Substitutions in a minibinder against a Chitinophagaceae Smr domain-containing protein

A tryptophan, set on a helix and close to two histidines, was the most distinctive residue of the site studied on this target, an Smr domain-containing protein from a Chitinophagaceae bacterium. All structures and binding effects described here came from computational prediction, and none from experiment.

Target: MMLYKAEEARDKMEAPLHVVDLHIEKLCYNYRGLSNAEIILLQLDTFEKYFHLAWVHHLGTLTVIHGVGKGTLKSEIHRWLKDRPEVRSFENRYHPLYGNGATVIQFAL

Starting binder: GKSEEEILEEKYAPIFKKAKKKRKKIKKEIKKGNSLKNRLKLRKLKREFDKFIREARKEYPEFVVDYLYIFFLFLN

Here is the predicted structure of the unmutated complex.
């Protein structure tokens, strides 16, 4: 438990991202063999990972690209973000490259 | 004065003992493999740890919660 100070632990963690792209082709080379449920699980696991990394590294914001499709991934992400004390606000915003397929998260202080 | 780590060990050991047990369950599940069943179970265990941290925020100082988050992220 006492091996690291918080600052040292952050230096040993994976680097955070300000923008995380959840399109399945970015997450898995051989995604054609995955069911829709497996794809959603991988996308949500990836989202949660980078959310926590962004929070612990004090980034202030995180942009999540989830696409526009049926809106299932977006809805799951928004449901997960609701009532979290780390989150000041989040919104689905128009993005110049991704259209309405992105959510911008503003972290609390 | 005592370091934050020393305070954690002396005053907050019980919550970190609980955290260690939850982390141990996650580590055991990781060793079982990478099937869909294993991934679903692992996701459930990680969500339980996340909920544990969220509840701790209501009762514990911020520096204690920060160390619990670090504990959570070092699972992977």
């Amino acid at each position: 438990m006492m091996l690291y100070k918080a600052e040292e632990a952050r230096d040993k963690m994976e680097a955070p991202l300000h923008v995380v792209d959840l399109h399945i082709e970015k997450l898995c080379y051989n995604y054609r063999g995955l069911s829709n449920a497996e794809i959603i699980l991988l996308q949500l696991d990836t989202f949660e990972k980078y959310f926590h990394l962004a929070w612990v590294h004090h980034l202030g914001t995180l942009t999540v690209i989830h696409g526009v499709g049926k809106g299932t991934l977006k809805s799951e992400i928004h449901r997960w973000l609701k009532d979290r004390p780390e989150v000041r606000s989040f919104e689905n915003r128009y993005h110049p490259l991704y259209g309405n397929g992105a959510t911008v998260i503003q972290f609390a202080l | 004065g005592k370091s934050e780590e020393e305070i954690l060990e002396e005053k907050y050991a019980p919550i970190f003992k609980k955290a260690k047990k939850k982390r141990k369950k996650i580590k055991k599940e990781i060793k079982k493999g990478n099937s869909l069943k294993n991934r679903l179970k692992l996701r459930k265990l990680k969500r339980e740890f996340d909920k544990f941290i969220r509840e701790a925020r209501k009762e514990y100082p911020e520096f204690v919660v920060d160390y619990l988050y670090i504990f959570f992220l070092f699972l992977n």

The binder had three helices. Helix 2 faced the target's Leu41, Asp45, Glu48, Arg84 and Glu86, helix 3 lay against Met13, His52, Trp55 and Val56, and helix 1 reached the N-terminus. Each variant was made from, and compared with, the best design so far, called the template.

(1) With E9R, R47V, R54I and F72L, the binder was predicted to bind less tightly. It could not be placed reliably on the target. Binder Arg47 had formed a salt bridge with target Glu48, which valine cannot do, but the four effects were inseparable.

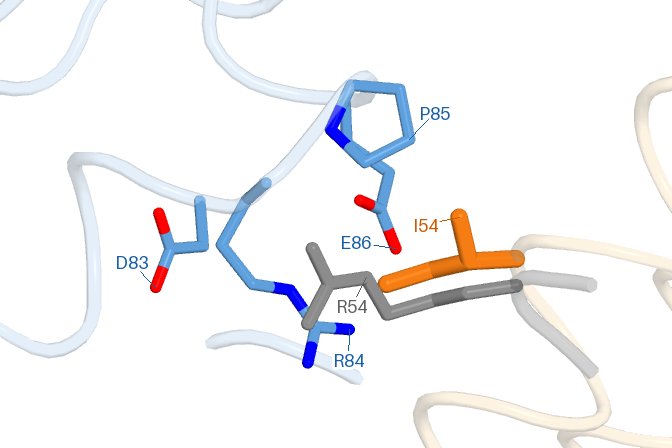
R54I is shown near target Arg84 and Glu86, with the old side chain gray, the new one orange and target residues blue. Dashes in these pictures mark polar contacts in a single prediction; the text follows the consensus of the predictions, so the two can differ.

(2) The E9I, F16L, D50L and F71Y variant looked like a worse binder than the template in the prediction. Its position was uncertain. Removing binder Asp50's salt bridge to target Arg84, or shrinking Phe16 against target Met1, may have contributed.

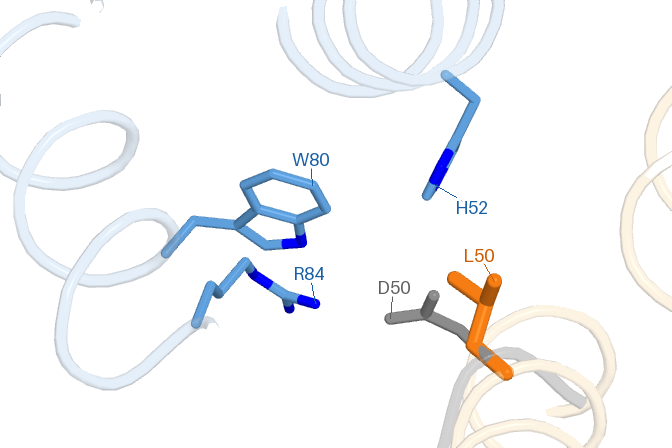
D50L is shown with target His52, Trp80 and Arg84.

(3) For N34K, the predicted call was essentially no change in binding. Neither asparagine nor lysine in this binder loop made steady contact with the target, which probably explained the tolerance.

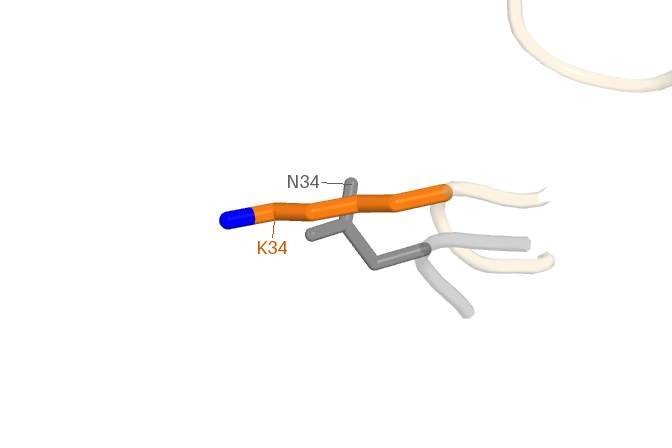
N34K is shown, with no target residue near enough to draw.

(4) Judged against the template, L36G, R43Y, I70L and F72I conferred diminished predicted binding. No dependable pose emerged. Tyrosine could not reproduce binder Arg43's salt bridges to target Asp45 and Glu48, and glycine tends to destabilize helices, although neither was tested alone.

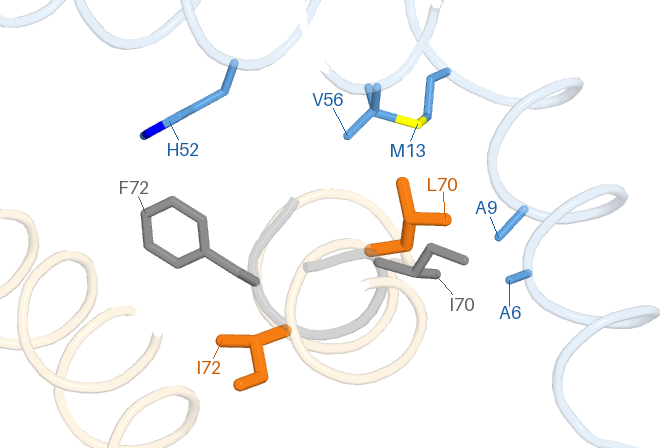
I70L and F72I are shown with target Ala6, Ala9, Met13, His52 and Val56.

(5) With E5W, R39Q, R43H and I70M, the modelled binder appeared to bind less tightly. Again it had no settled placement. The mostly neutral histidine was probably a poor substitute for binder Arg43 among the target's carboxylates, but any of the four could have mattered.

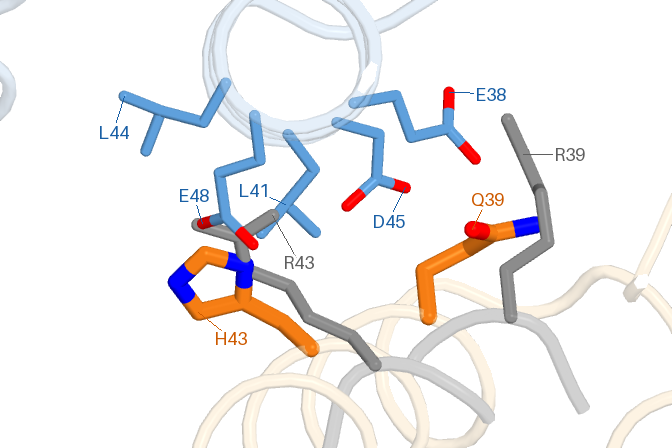
R43H and R39Q are shown with target Glu38, Leu41, Asp45 and Glu48.

(6) The R54K variant was predicted to be a worse binder than the template. Binder Arg54 had sat near the like-charged target Arg84, and lysine kept that charge. This did not explain why the variant lacked a reliable pose.

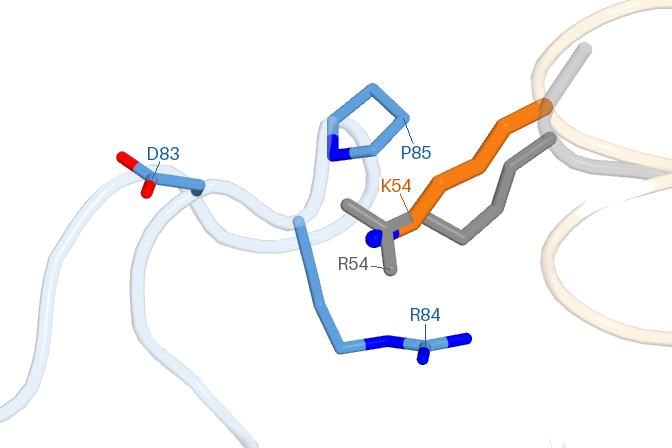
R54K is shown with target Asp83, Arg84 and Pro85.

(7) F71K was predicted to reduce binding. Binder Phe71 had made no steady target contact, so the contacts offered no reason for the uncertain pose that followed. The ring may have supported the binder's own fold.

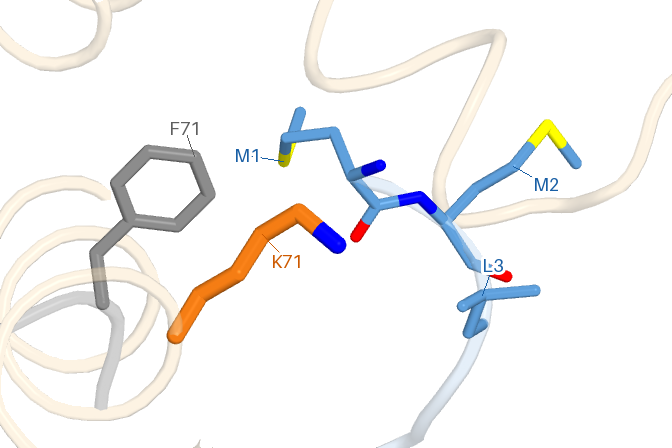
F71K is shown laid onto the earlier design's pose, beside target Met1, Met2 and Leu3.

(8) Relative to the template, R39Q conferred diminished predicted binding. Binder Arg39 had only grazed target Glu38, and the glutamine variant could not be positioned with confidence. So marginal a contact left the cause unclear.

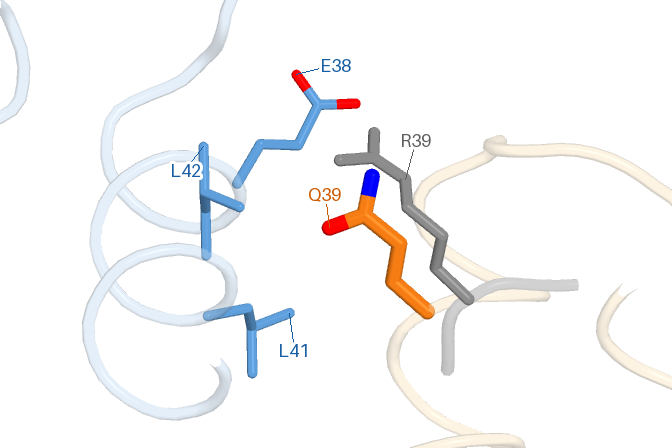
R39Q is shown with target Glu38, Leu41 and Leu42.

(9) With R39M, R54Q, D66L and I70L, the binder was predicted to bind far more tightly, and this variant became the template. Binder Leu66 packed on target Trp55 and Val56, where aspartate had made no steady contact, and Leu70 exchanged target Ala9 for Val56 while keeping Ala6 and Met13. Binder Gln54 removed a positive charge beside target Arg84 and hydrogen-bonded to Glu86, whereas Met39 only brushed Glu38 and Leu42. A salt bridge to target Asp45 now came from binder Lys46 rather than Arg43. Better hydrophobic coverage and less repulsion were plausible causes, though no substitution was isolated.

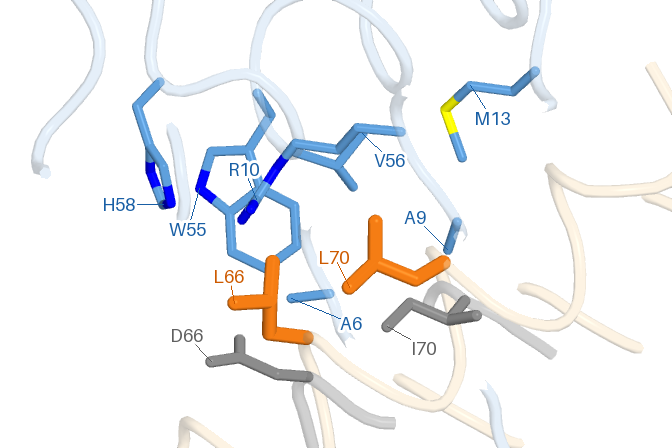
I70L and D66L are shown with target Ala6, Met13, Trp55 and Val56.

(10) The L8F variant looked like a better binder than the template in the model, and was carried forward. Binder Leu8 had scarcely reached target Leu3, whereas phenylalanine packed on Met2. The larger ring presumably gave the target's hydrophobic N-terminal residues more surface to rest on.

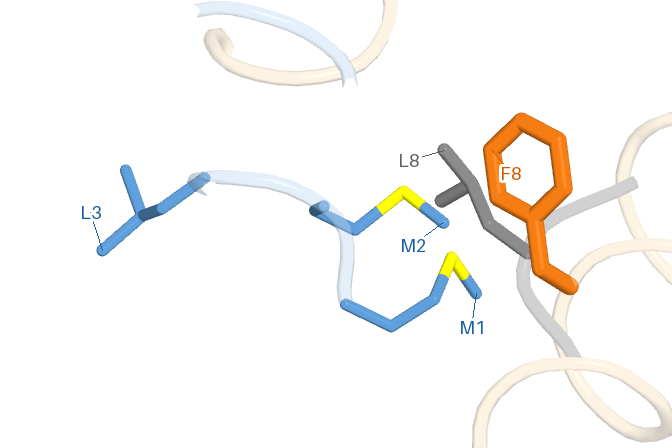
L8F is shown with target Met1, Met2 and Leu3.

(11) For L70V, the predicted call was about the same binding, and the template kept leucine. Valine held target Met13 and Val56 but lost Ala6 and Ala9, suggesting that these alanine contacts contributed little here.

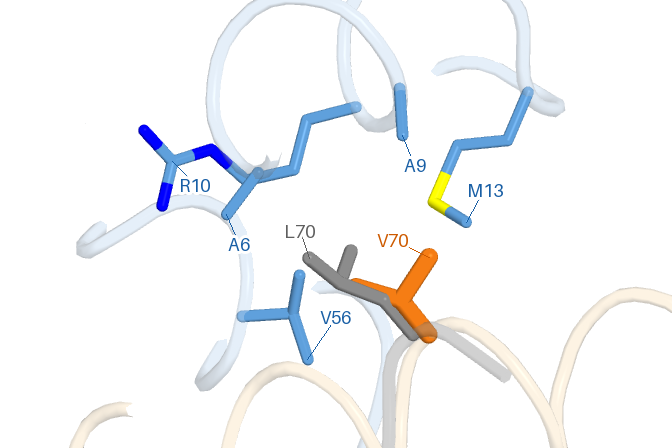
L70V is shown with target Ala6, Ala9, Met13 and Val56.

(12) Judged against the template, Y67N conferred improved predicted binding, and it was adopted. Binder Tyr67 had packed on target Met2, Lys5 and Ala6, hydrogen-bonding to the backbones of Met2 and Ala6. Asparagine instead packed on Leu3 and Tyr4 and bonded to the Tyr4 backbone. Binder Glu62 also left target Trp55 and gained a salt bridge with Arg10. The compact amide may have let the target's N-terminal segment and helix 3 fit together better.

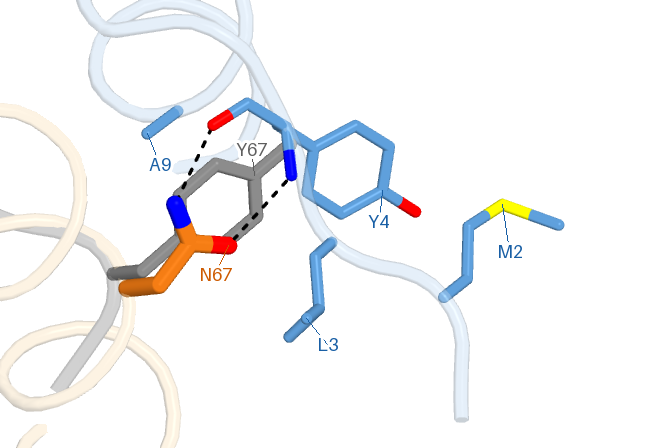
Y67N is shown with the old binder laid onto the new pose, beside target Met2, Leu3 and Tyr4.

(13) With L36M, F63Y, L66V and L73F, the binder was predicted to bind about as tightly, and the template stood. Binder Met36 added target Leu41, Phe73 added Met13, Tyr63 traded Lys5 for Leu3, and Val66 traded Val56 for Ala9. These largely hydrophobic exchanges may have been individually neutral or may have offset one another.

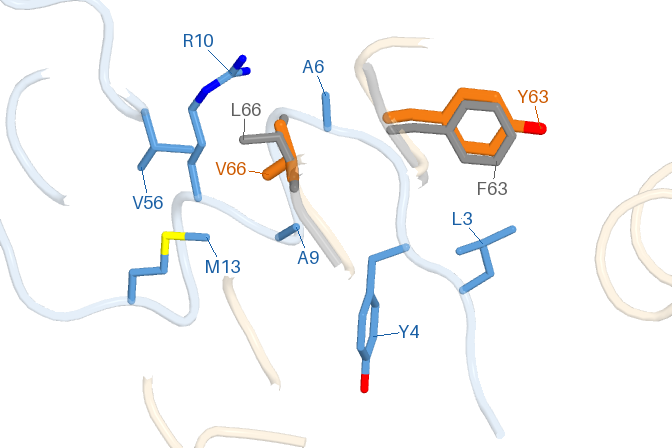
L66V and F63Y are shown with target Leu3, Ala6, Ala9, Arg10 and Val56.

(14) The R43L, F72N, F74Q and N76E variant was predicted to be a far worse binder than the template. The pose shifted. Binder Leu43 touched target Glu76, losing arginine's contacts with Leu44 and Glu48. The polar residues at binder positions 72 and 74 gave up packing on target His52 and Lys12, and the new terminal glutamate made no steady contact. Losing several anchors together probably let the binder slide.

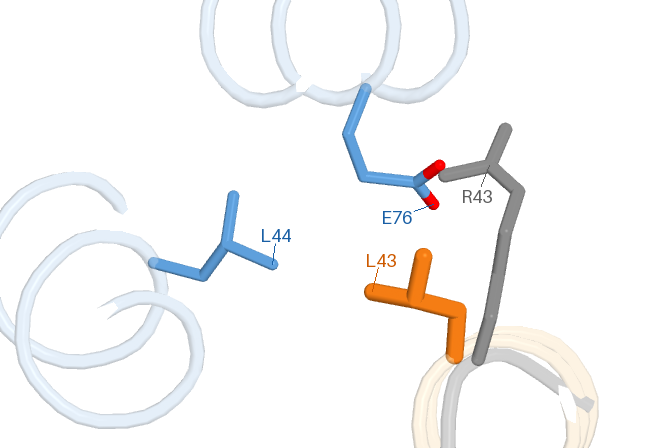
R43L is shown with the old binder laid onto the new pose, beside target Leu44 and Glu76.

(15) R57K, F63R, L70V and F74N were together predicted to enhance binding, and formed the new template. Binder Arg63 hydrogen-bonded to the backbones of target Leu3 and Tyr4, where phenylalanine had only packed on Lys5 and Ala6. Asn74 likewise replaced packing on target Lys12 with a bond to its backbone. Binder Lys57 kept target Trp55 and the Glu86 salt bridge, though it lay near Arg84, and Val70 kept leucine's partners. Since L70V alone had been neutral earlier, the backbone bonds were a plausible but unproven source of the gain.

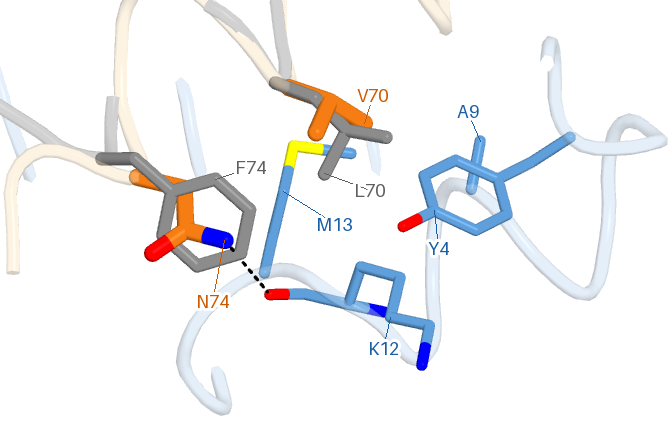
L70V and F74N are shown with target Tyr4, Ala9, Lys12 and Met13.

(16) Relative to the template, F8L, K20L, L40M and Q54S conferred no clear change in predicted binding, and were not kept. On the binder, Leu8 and Met40 only skimmed target Leu3 and Leu41, Leu20 lost Met1, and Ser54 lost the hydrogen bond to Glu86. Added packing by binder Arg63 on target Leu3 and Tyr4 may have compensated. Neither Phe8 nor the Gln54 bond seemed essential in this setting.

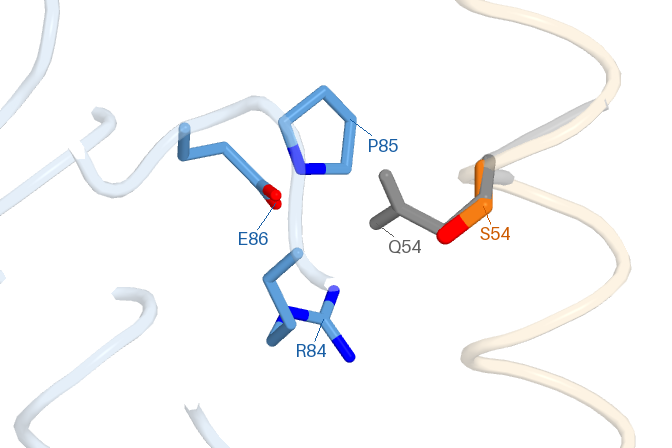
Q54S is shown with target Arg84, Pro85 and Glu86.

(17) With K46D, the modelled binder appeared to bind less tightly, and the template was retained. Binder Lys46 had formed a salt bridge with target Asp45, whereas aspartate made no steady contact. Reversing the charge opposite this acidic patch was the likely cause, although contacts at the target's N-terminus also rearranged.

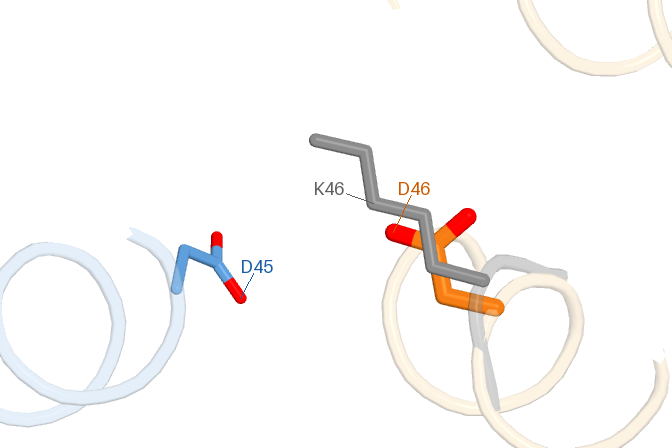
K46D is shown with target Asp45.

The best design overall was variant 15, which had a confidently modelled interface and was predicted to bind far better than the starting binder. It carried L8F, R39M, R54Q, R57K, F63R, D66L, Y67N, I70V and F74N.

Final binder: GKSEEEIFEEKYAPIFKKAKKKRKKIKKEIKKGNSLKNMLKLRKLKREFDKFIQEAKKEYPERVVLNLYVFFLNLN

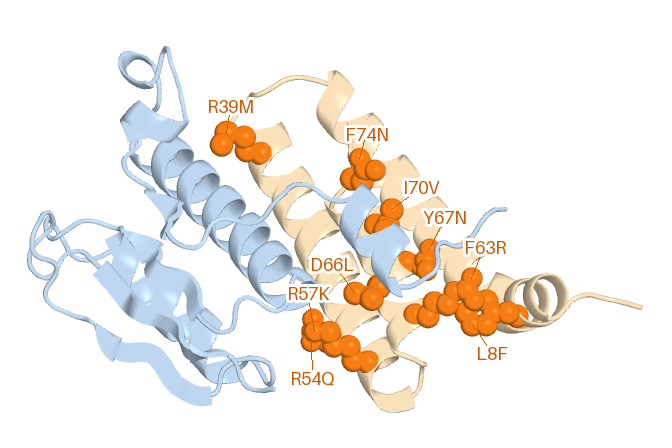
The whole final complex is shown with the target pale blue, the binder pale orange and side chains that differ from the start as orange spheres.

Overall, the predictions favored nonpolar or aromatic side chains at binder positions 66, 69, 70, 72 and 73, covering target Met13, His52, Trp55 and Val56, with leucine or valine serving equally at 70. Along the target's N-terminus they favored asparagine at binder position 67 and, less strictly, phenylalanine at 8. Backbone hydrogen bonds from binder Arg63 and Asn74 and a salt bridge from Glu62 to target Arg10 accompanied predicted gains.

On helix 2, the favored pattern was positive charge at binder positions 43, 46 and 47 opposite target Asp45 and Glu48, Asp50 opposite Arg84, a neutral polar residue at 54 and a basic one at 57 near Glu86. The predictions argued against aspartate at 46, lysine at 54 or 71, and glutamine at 39. Every variant that replaced binder Arg43 or Phe72 was also predicted to bind worse, though always alongside other substitutions.